# Interface mutations in a minibinder against a DUF4388 domain-containing protein

The target is a DUF4388 domain-containing protein from unclassified Acidobacteriota, and the sequence used may represent one domain of it.

Target sequence: MSAEIKVNDLRLLAIQTRGEITFRARDGRVGVMSEKGILHIPGLNGPPSYNLDDVLARAEEFTLTGADKKARTLARAEMVALLAARAPARAAAPKEEE

Starting minibinder, 81 residues: SEELFETLFRLIDIIEDLALPDMGEERRAARRLRREIRAVRAAGIPDEREVGRRLYDIGDRSFALLDRVLRLRAAAEAAAQ

Predicted starting complex, target first:
Amino acid sequence: MSAEIKVNDLRLLAIQTRGEITFRARDGRVGVMSEKGILHIPGLNGPPSYNLDDVLARAEEFTLTGADKKARTLARAEMVALLAARAPARAAAPKEEE
Amino acid sequence: SEELFETLFRLIDIIEDLALPDMGEERRAARRLRREIRAVRAAGIPDEREVGRRLYDIGDRSFALLDRVLRLRAAAEAAAQ
Repeated sequence: MSAEIKVNDLRLLAIQTRGEITFRARDGRVGVMSEKGILHIPGLNGPPSYNLDDVLARAEEFTLTGADKKARTLARAEMVALLAARAPARAAAPKEEE
Repeated sequence: SEELFETLFRLIDIIEDLALPDMGEERRAARRLRREIRAVRAAGIPDEREVGRRLYDIGDRSFALLDRVLRLRAAAEAAAQ
């Protein structure tokens, strides 16, 4: 269940879709990747009170608002699949052909 | 591939927009990255795998520059407090 989601792949998606991605860990912590690629805690004025990279590593739920301006909520596995589908050139380019 | 070109140009625009007036080195780096993106497009490379490889390499360097700009912004904010 802990398939890796690289922060820069999420950042690229947010910039590409001009949309915000909210991710939520089971422990209730929340992070946001803004449409400008900036990682922050939603609604917090001031320094983050927890490590957002850790929240992303544990996130089970992702809410996207970019492609059509409507919120869509994806499970982690669905988010992994979406990121793989949107970067086919990276997935194909340097691999061993098998 | 056109989508990736557009995304990378937008990323460079975001970096330049976030760079504060005293971040001349970072602005110059962003301009170089934009020129690299234009060069990949202008080269007319027929192999889409090679185009993708080059663009993802530029993207990784662009994200590193964004991270640096964000760190410098955070340092400037802390100094103003």

The site combines target helix residues N8, R11, L12, I15, Q16, R86, A89 and R90 with strand residues G37 and I38 and loop residues R18, E35, K36, A87 and A92. It thus presents hydrophobic side chains among polar and largely basic neighbours, which the binder meets with helices 1 and 3. All structures and binding changes described here are computed, not measured in the laboratory.

Each candidate is made from, and compared with, the parent sequence, meaning the best design up to that point. Residues belong to the binder unless identified as the target's.

## 1. L11Y/D60Q

For L11Y/D60Q, the prediction is reduced binding. In the parent sequence, L11 on helix 1 grazes target I15, and D60 on helix 3 forms a salt bridge with target R90. The candidate has no reliable pose. Either the bulk of tyrosine or the loss of the negative charge could be responsible.

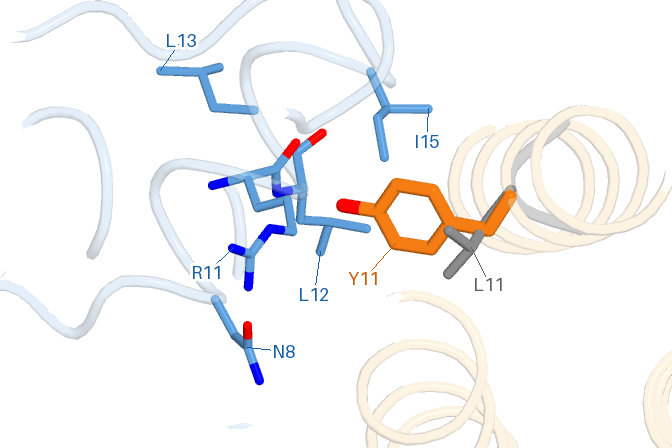
L11Y laid onto the parent pose near target N8, R11, L12 and I15, with the old side chain gray, the new one orange and target residues blue. These views use one predicted model apiece and draw its polar contacts as dashes; some don't hold up in repeat predictions, and the text doesn't count them.

## 2. T7R

With T7R in place, predicted binding falls. T7 on helix 1 rests against target L12 and Q16, whereas the arginine variant cannot be placed with confidence. A long cationic side chain probably fits poorly where a compact one meets a leucine on an already basic surface.

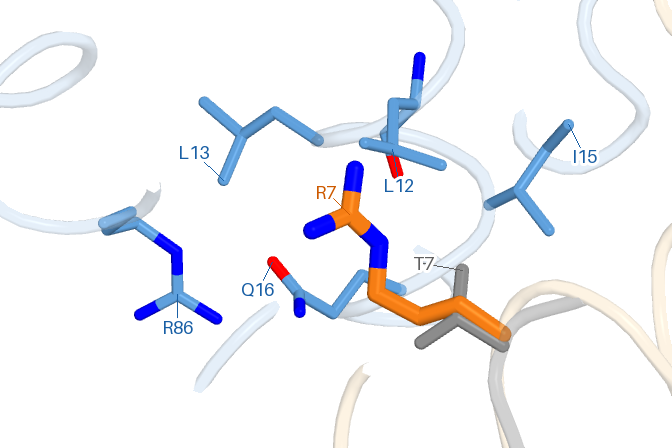
T7R overlaid on the parent pose, with target L12, I15, Q16 and R86.

## 3. T7R/D67M

The computed result for T7R/D67M is weaker binding to the target. Besides replacing the threonine beside target L12 and Q16, this candidate removes the salt bridge from D67 on helix 3 to target R11. Its pose is uncertain. Methionine does not rescue T7R, and because T7R is unfavourable alone, the separate effect of D67M is unknown.

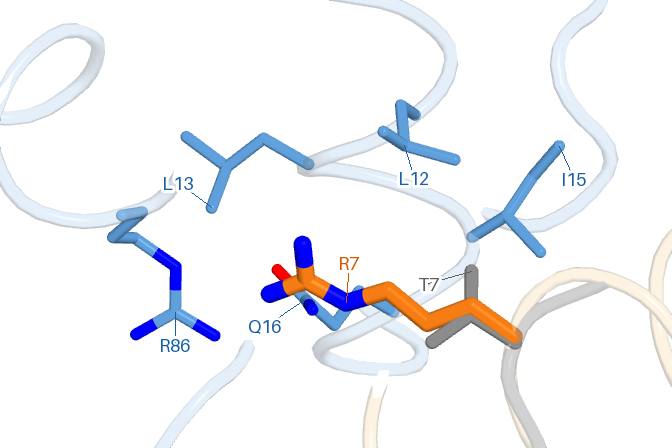
T7R from the double mutant, overlaid on the parent pose near target L12, I15, Q16 and R86.

## 4. R10Q/D17E

With R10Q/D17E, the modelled binder underperforms the parent sequence. R10 on helix 1 lies against target I15 and R18, while D17 on the same helix has no consistent target contact. Glutamine would remove the like-charge pairing with target R18, yet no dependable pose results. The packing of the long arginine may outweigh that repulsion, although D17E could also contribute.

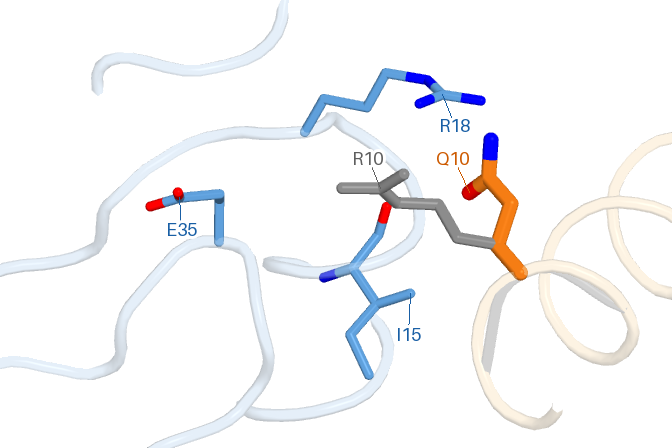
R10Q superposed on the parent pose beside target I15, R18 and E35.

## 5. R49A/L66M

The R49A/L66M variant is expected to bind the target more tightly than the parent sequence. Both mutations lie on helix 3. R49 contacts target A93 and forms a salt bridge with target E97, which the replacement alanine only brushes. L66 lightly touches target R11, K36 and G37, and methionine keeps faint contact with the latter two.

These contacts do not explain the gain. One possibility is that removing a positive charge helps against a basic site, but neither mutation is isolated. Both are carried forward.

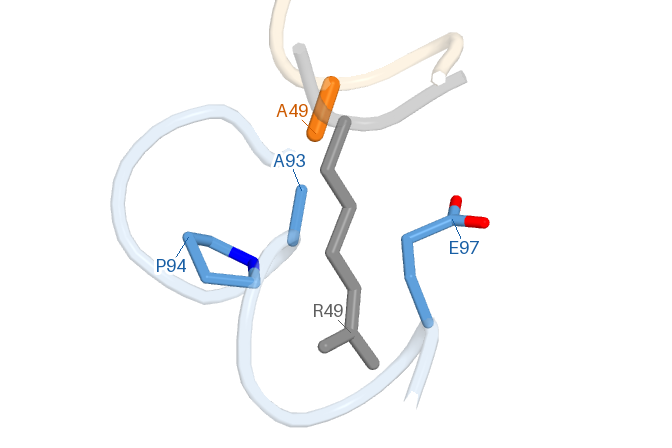
R49A with target A93, P94 and E97.

## 6. E3N

For E3N, the prediction is enhanced binding. E3, near the start of helix 1, packs against and hydrogen-bonds to target Q16 and forms a salt bridge with target R86. The shorter, neutral asparagine retains only marginal contact with target Q16. The gain belongs to this mutation, but the local contacts do not account for it; the glutamate's interactions may be worth little once desolvation and lost flexibility are paid for. E3N joins the parent sequence.

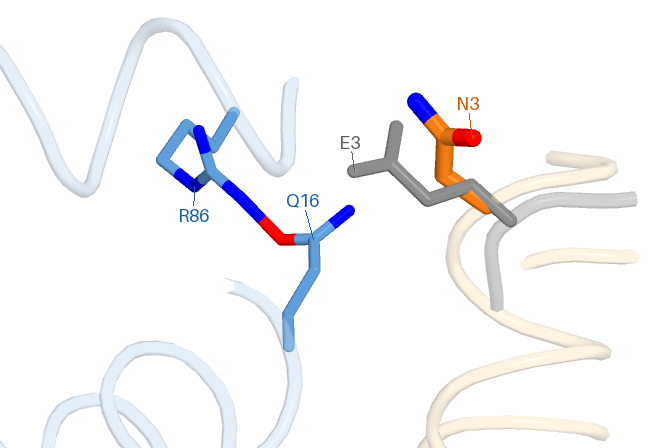
E3N with target Q16 and R86.

## 7. D60L/L70V

With D60L/L70V in place, predicted binding falls sharply. In the current parent sequence, D60 hydrogen-bonds to target N8, and L70, farther along helix 3, packs against target I38. No trustworthy pose is obtained. A leucine side chain cannot form the hydrogen bond, while valine has less reach and a lower helix propensity than leucine, so either mutation could be costly.

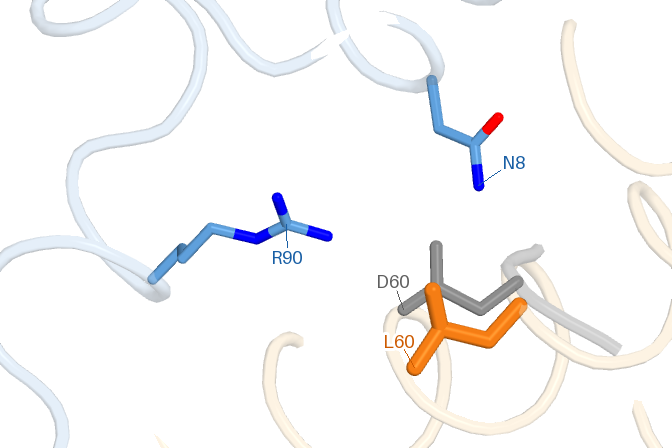
D60L overlaid on the parent pose, with target N8 and R90.

## 8. R10E/I14R

Computation gives much weaker binding for R10E/I14R. In addition to packing against target I15 and R18, R10 now hydrogen-bonds to the backbone of target I15 and forms a salt bridge with target E35. I14, one helical turn away, contacts target I15 and K36.

The candidate's placement is uncertain. Glutamate might complement target R18, but it cannot donate the hydrogen bond and could repel target E35. Arginine at position 14 would also bring positive charge toward target K36.

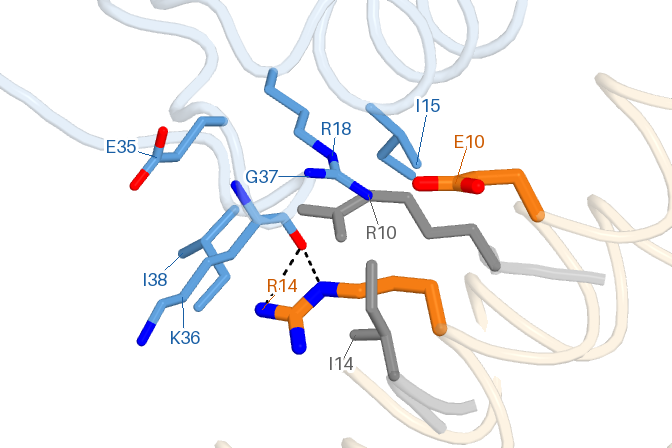
R10E/I14R with target I15, R18, E35, K36 and I38.

## 9. N3Q/R10P

With N3Q/R10P, the modelled binder falls far short of the parent sequence. N3 makes only a glancing contact with target Q16, and glutamine preserves its amide chemistry. Proline removes the arginine that engages target I15, R18 and E35 and, lacking a backbone NH, is liable to distort helix 1. R10P is the likelier cause, although the mutations are not separated and there is no reliable pose to inspect.

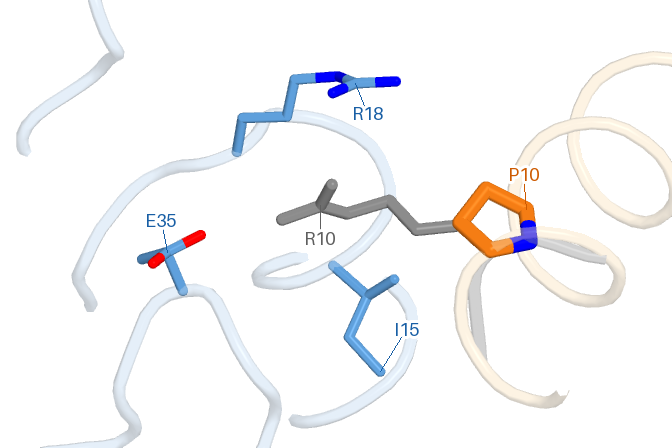
R10P laid onto the parent pose near target I15, R18 and E35.

## 10. N3L/F63L

The N3L/F63L variant is expected to bind less tightly than the parent sequence. F63 on helix 3 spans target N8, R11, L12 and I15, of which leucine reaches only N8 and L12. The hydrogen bond from R10 to the target I15 backbone is lost, as is the packing of L11 against that residue.

In return, L3 packs against target Q16, M66 against target R11 and G37, and D67 hydrogen-bonds to target N8. The net loss suggests that these additions cannot replace the broad coverage of the aromatic ring, though N3L may share responsibility.

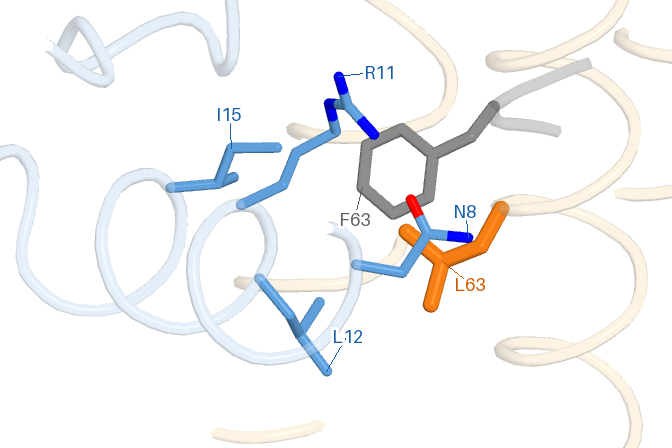
F63L with target N8, R11, L12 and I15.

## 11. E48I/F63D

For E48I/F63D, the prediction is greatly reduced binding. E48 on helix 3 only skims target A89, whereas F63 is extensively engaged. Aspartate could in principle pair with target R11, but it removes the ring and would place a charge beside hydrophobic target L12 and I15. This is the more plausible source of the loss, although the pose is unresolved and E48I is not tested alone.

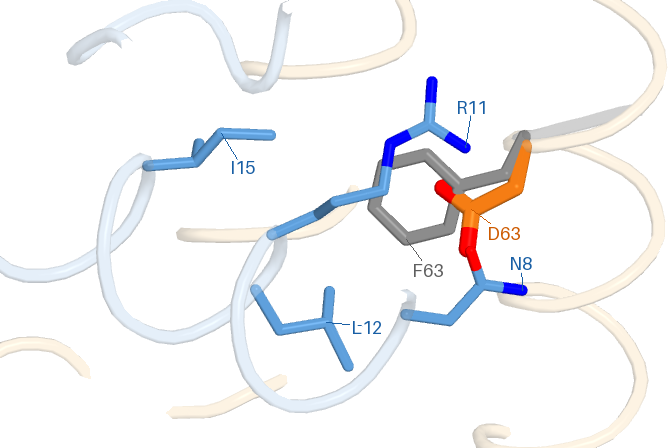
F63D superposed on the parent pose among target N8, R11, L12 and I15.

## 12. R10Q/Y56E

With R10Q/Y56E in place, predicted binding drops steeply. Glutamine cannot maintain the salt bridge from R10 to target E35. Y56 on helix 3 lies against target L12, A87 and R90, and glutamate gives up that aromatic surface for, at best, an ion pair with target R90. The candidate has no well-defined pose, and weakening both helices together may explain the size of the loss.

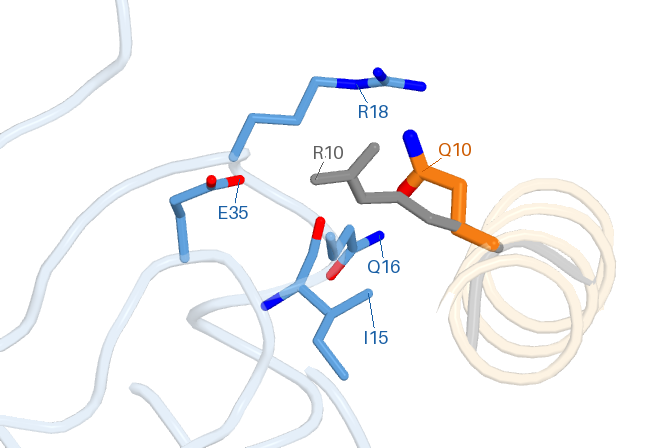
R10Q overlaid on the parent pose, with target I15, Q16, R18 and E35.

## 13. I14R

The computed result for I14R is far weaker binding. Isoleucine packs against target I15 and K36; arginine keeps only the contact with target K36 and brings a like charge close to it. R10 and L11 also lose their packing against target I15. The mutation therefore appears both to add repulsion and to loosen the cluster around that isoleucine. Its effect alone could account for the large loss in candidate 8.

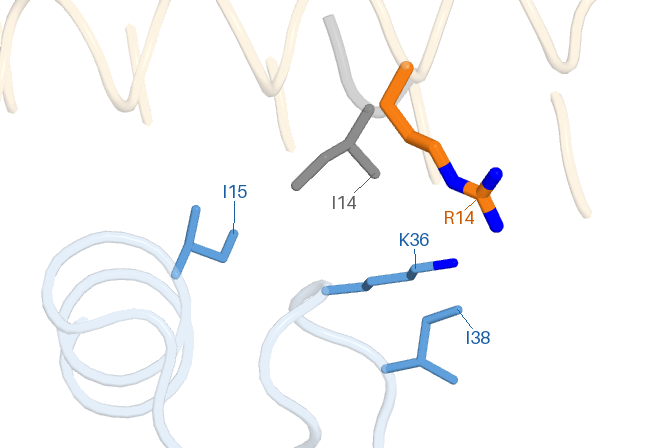
I14R with target I15, K36 and I38.

## 14. R10E/G52A

With R10E/G52A, the modelled binder performs far below the parent sequence. The charge reversal again removes the arginine that engages target E35 and the target I15 backbone, this time with I14 intact. G52 on helix 3 just reaches target A89, where an added methyl group could crowd the interface. No secure pose distinguishes these explanations, but the repeated losses point toward a preference for arginine at position 10.

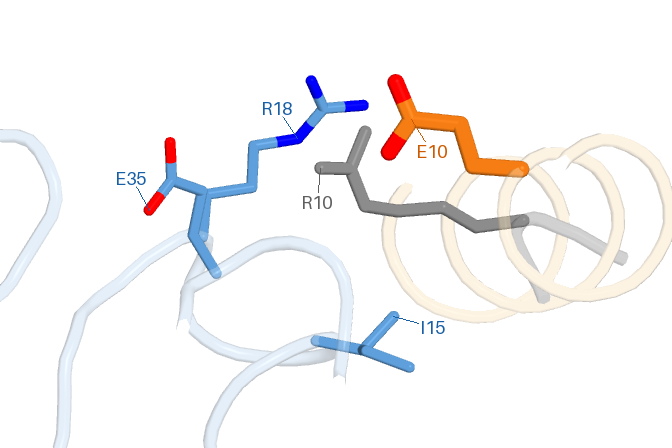
R10E with target I15, R18 and E35.

## 15. A19I/A49H

The A19I/A49H variant is expected to bind more tightly than the parent sequence. Position 19 lies in a loop and has no persistent target contact as either alanine or isoleucine. A49 only brushes target A89, whereas histidine packs against target A92. A mostly neutral ring may supply useful surface without restoring the charge of the original arginine, although an indirect contribution from A19I remains possible. Both mutations are carried forward.

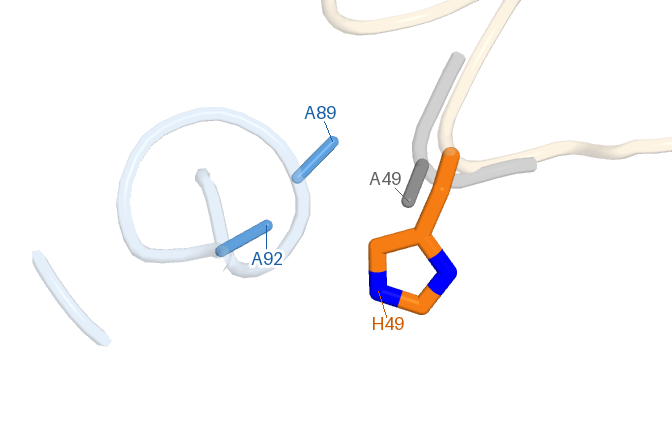
A49H with target A89 and A92.

## 16. L11I

For L11I, the prediction is reduced binding. Both isomers pack against target I15, and the differences appear elsewhere. L4 gains contact with target L12, but T7 loses target I15, D60 loses its hydrogen bond to target N8, and L70 loses target I38. Branching closer to the backbone may shift how helix 1 sits, with consequences that reach helix 3.

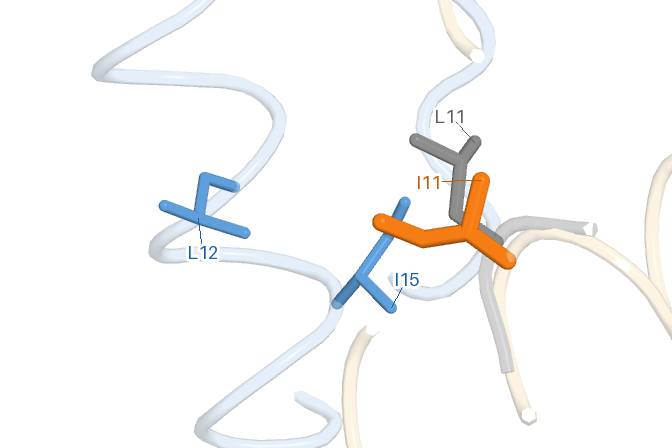
L11I with target L12 and I15.

## 17. F63S/M66Y

With F63S/M66Y in place, predicted binding falls sharply. Serine contacts and hydrogen-bonds to target N8 and R11, but lacks the phenylalanine's packing against target L12 and I15. Tyrosine keeps the methionine's contact with target G37, adds target R11 and hydrogen-bonds to the target K36 backbone. T7 and L8 gain contact with target L12, while T7 leaves target I15.

The new hydrogen bonds seem unable to compensate for the lost hydrophobic coverage, though the tyrosine may carry a cost of its own.

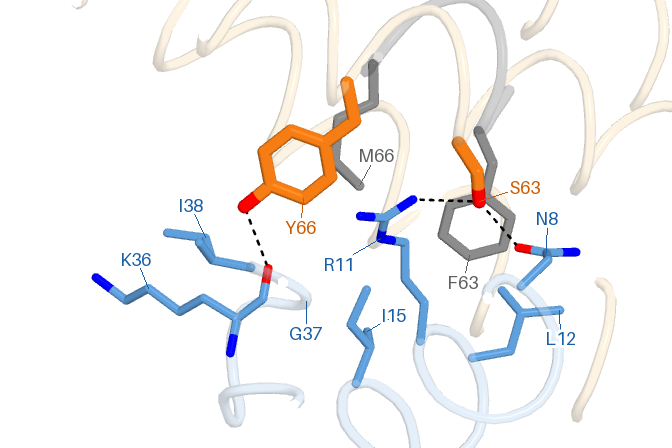
F63S/M66Y with target N8, R11, L12, I15, K36 and G37.

## Final design and interface requirements

The best design is candidate 15, which carries E3N/A19I/R49H/L66M relative to the start. Its predicted binding is far better than that of the starting design, and its interface is modelled with confidence.

Final sequence: SENLFETLFRLIDIIEDLILPDMGEERRAARRLRREIRAVRAAGIPDEHEVGRRLYDIGDRSFALMDRVLRLRAAAEAAAQ

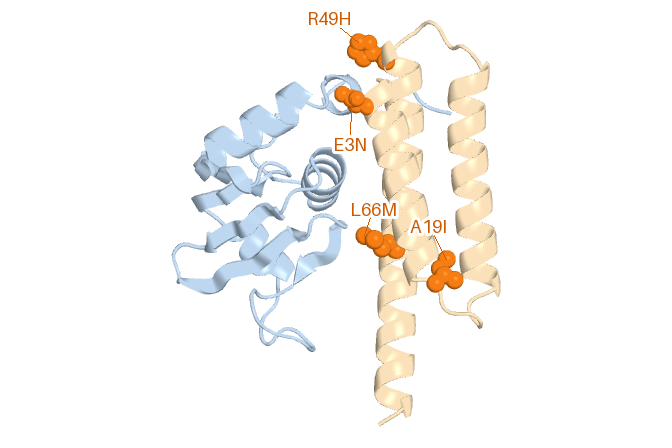
The final complex, with the target pale blue, the binder pale orange and side chains that differ from the start as orange spheres.

The predictions favour a binder that covers target L12 and I15 with nonpolar surface. Helix 3 supplies the aromatic rings of Y56 and F63, while helix 1 supplies a compact T7, leucine rather than isoleucine at position 11, and a hydrophobic I14. Around this centre, acidic D60 meets target N8 and R90, D67 pairs with target R11, and M66 and L70 rest on target G37 and I38. R10 packs against target I15 and R18, and every candidate replacing it is predicted to bind less well, despite the neighbouring like charge. Single mutations support the preferences at positions 7, 11 and 14; the others are inferred from contacts and paired mutations.

The predicted gains come from outside this centre, with a neutral asparagine at position 3 and, alongside other mutations, alanine and then histidine at position 49. The starting salt bridges at these positions appear dispensable. The predictions disfavour arginine at position 7 or 14, proline at position 10, candidates that remove the acid at position 60, and those that trade aromatic packing at position 56 or 63 for smaller or polar side chains.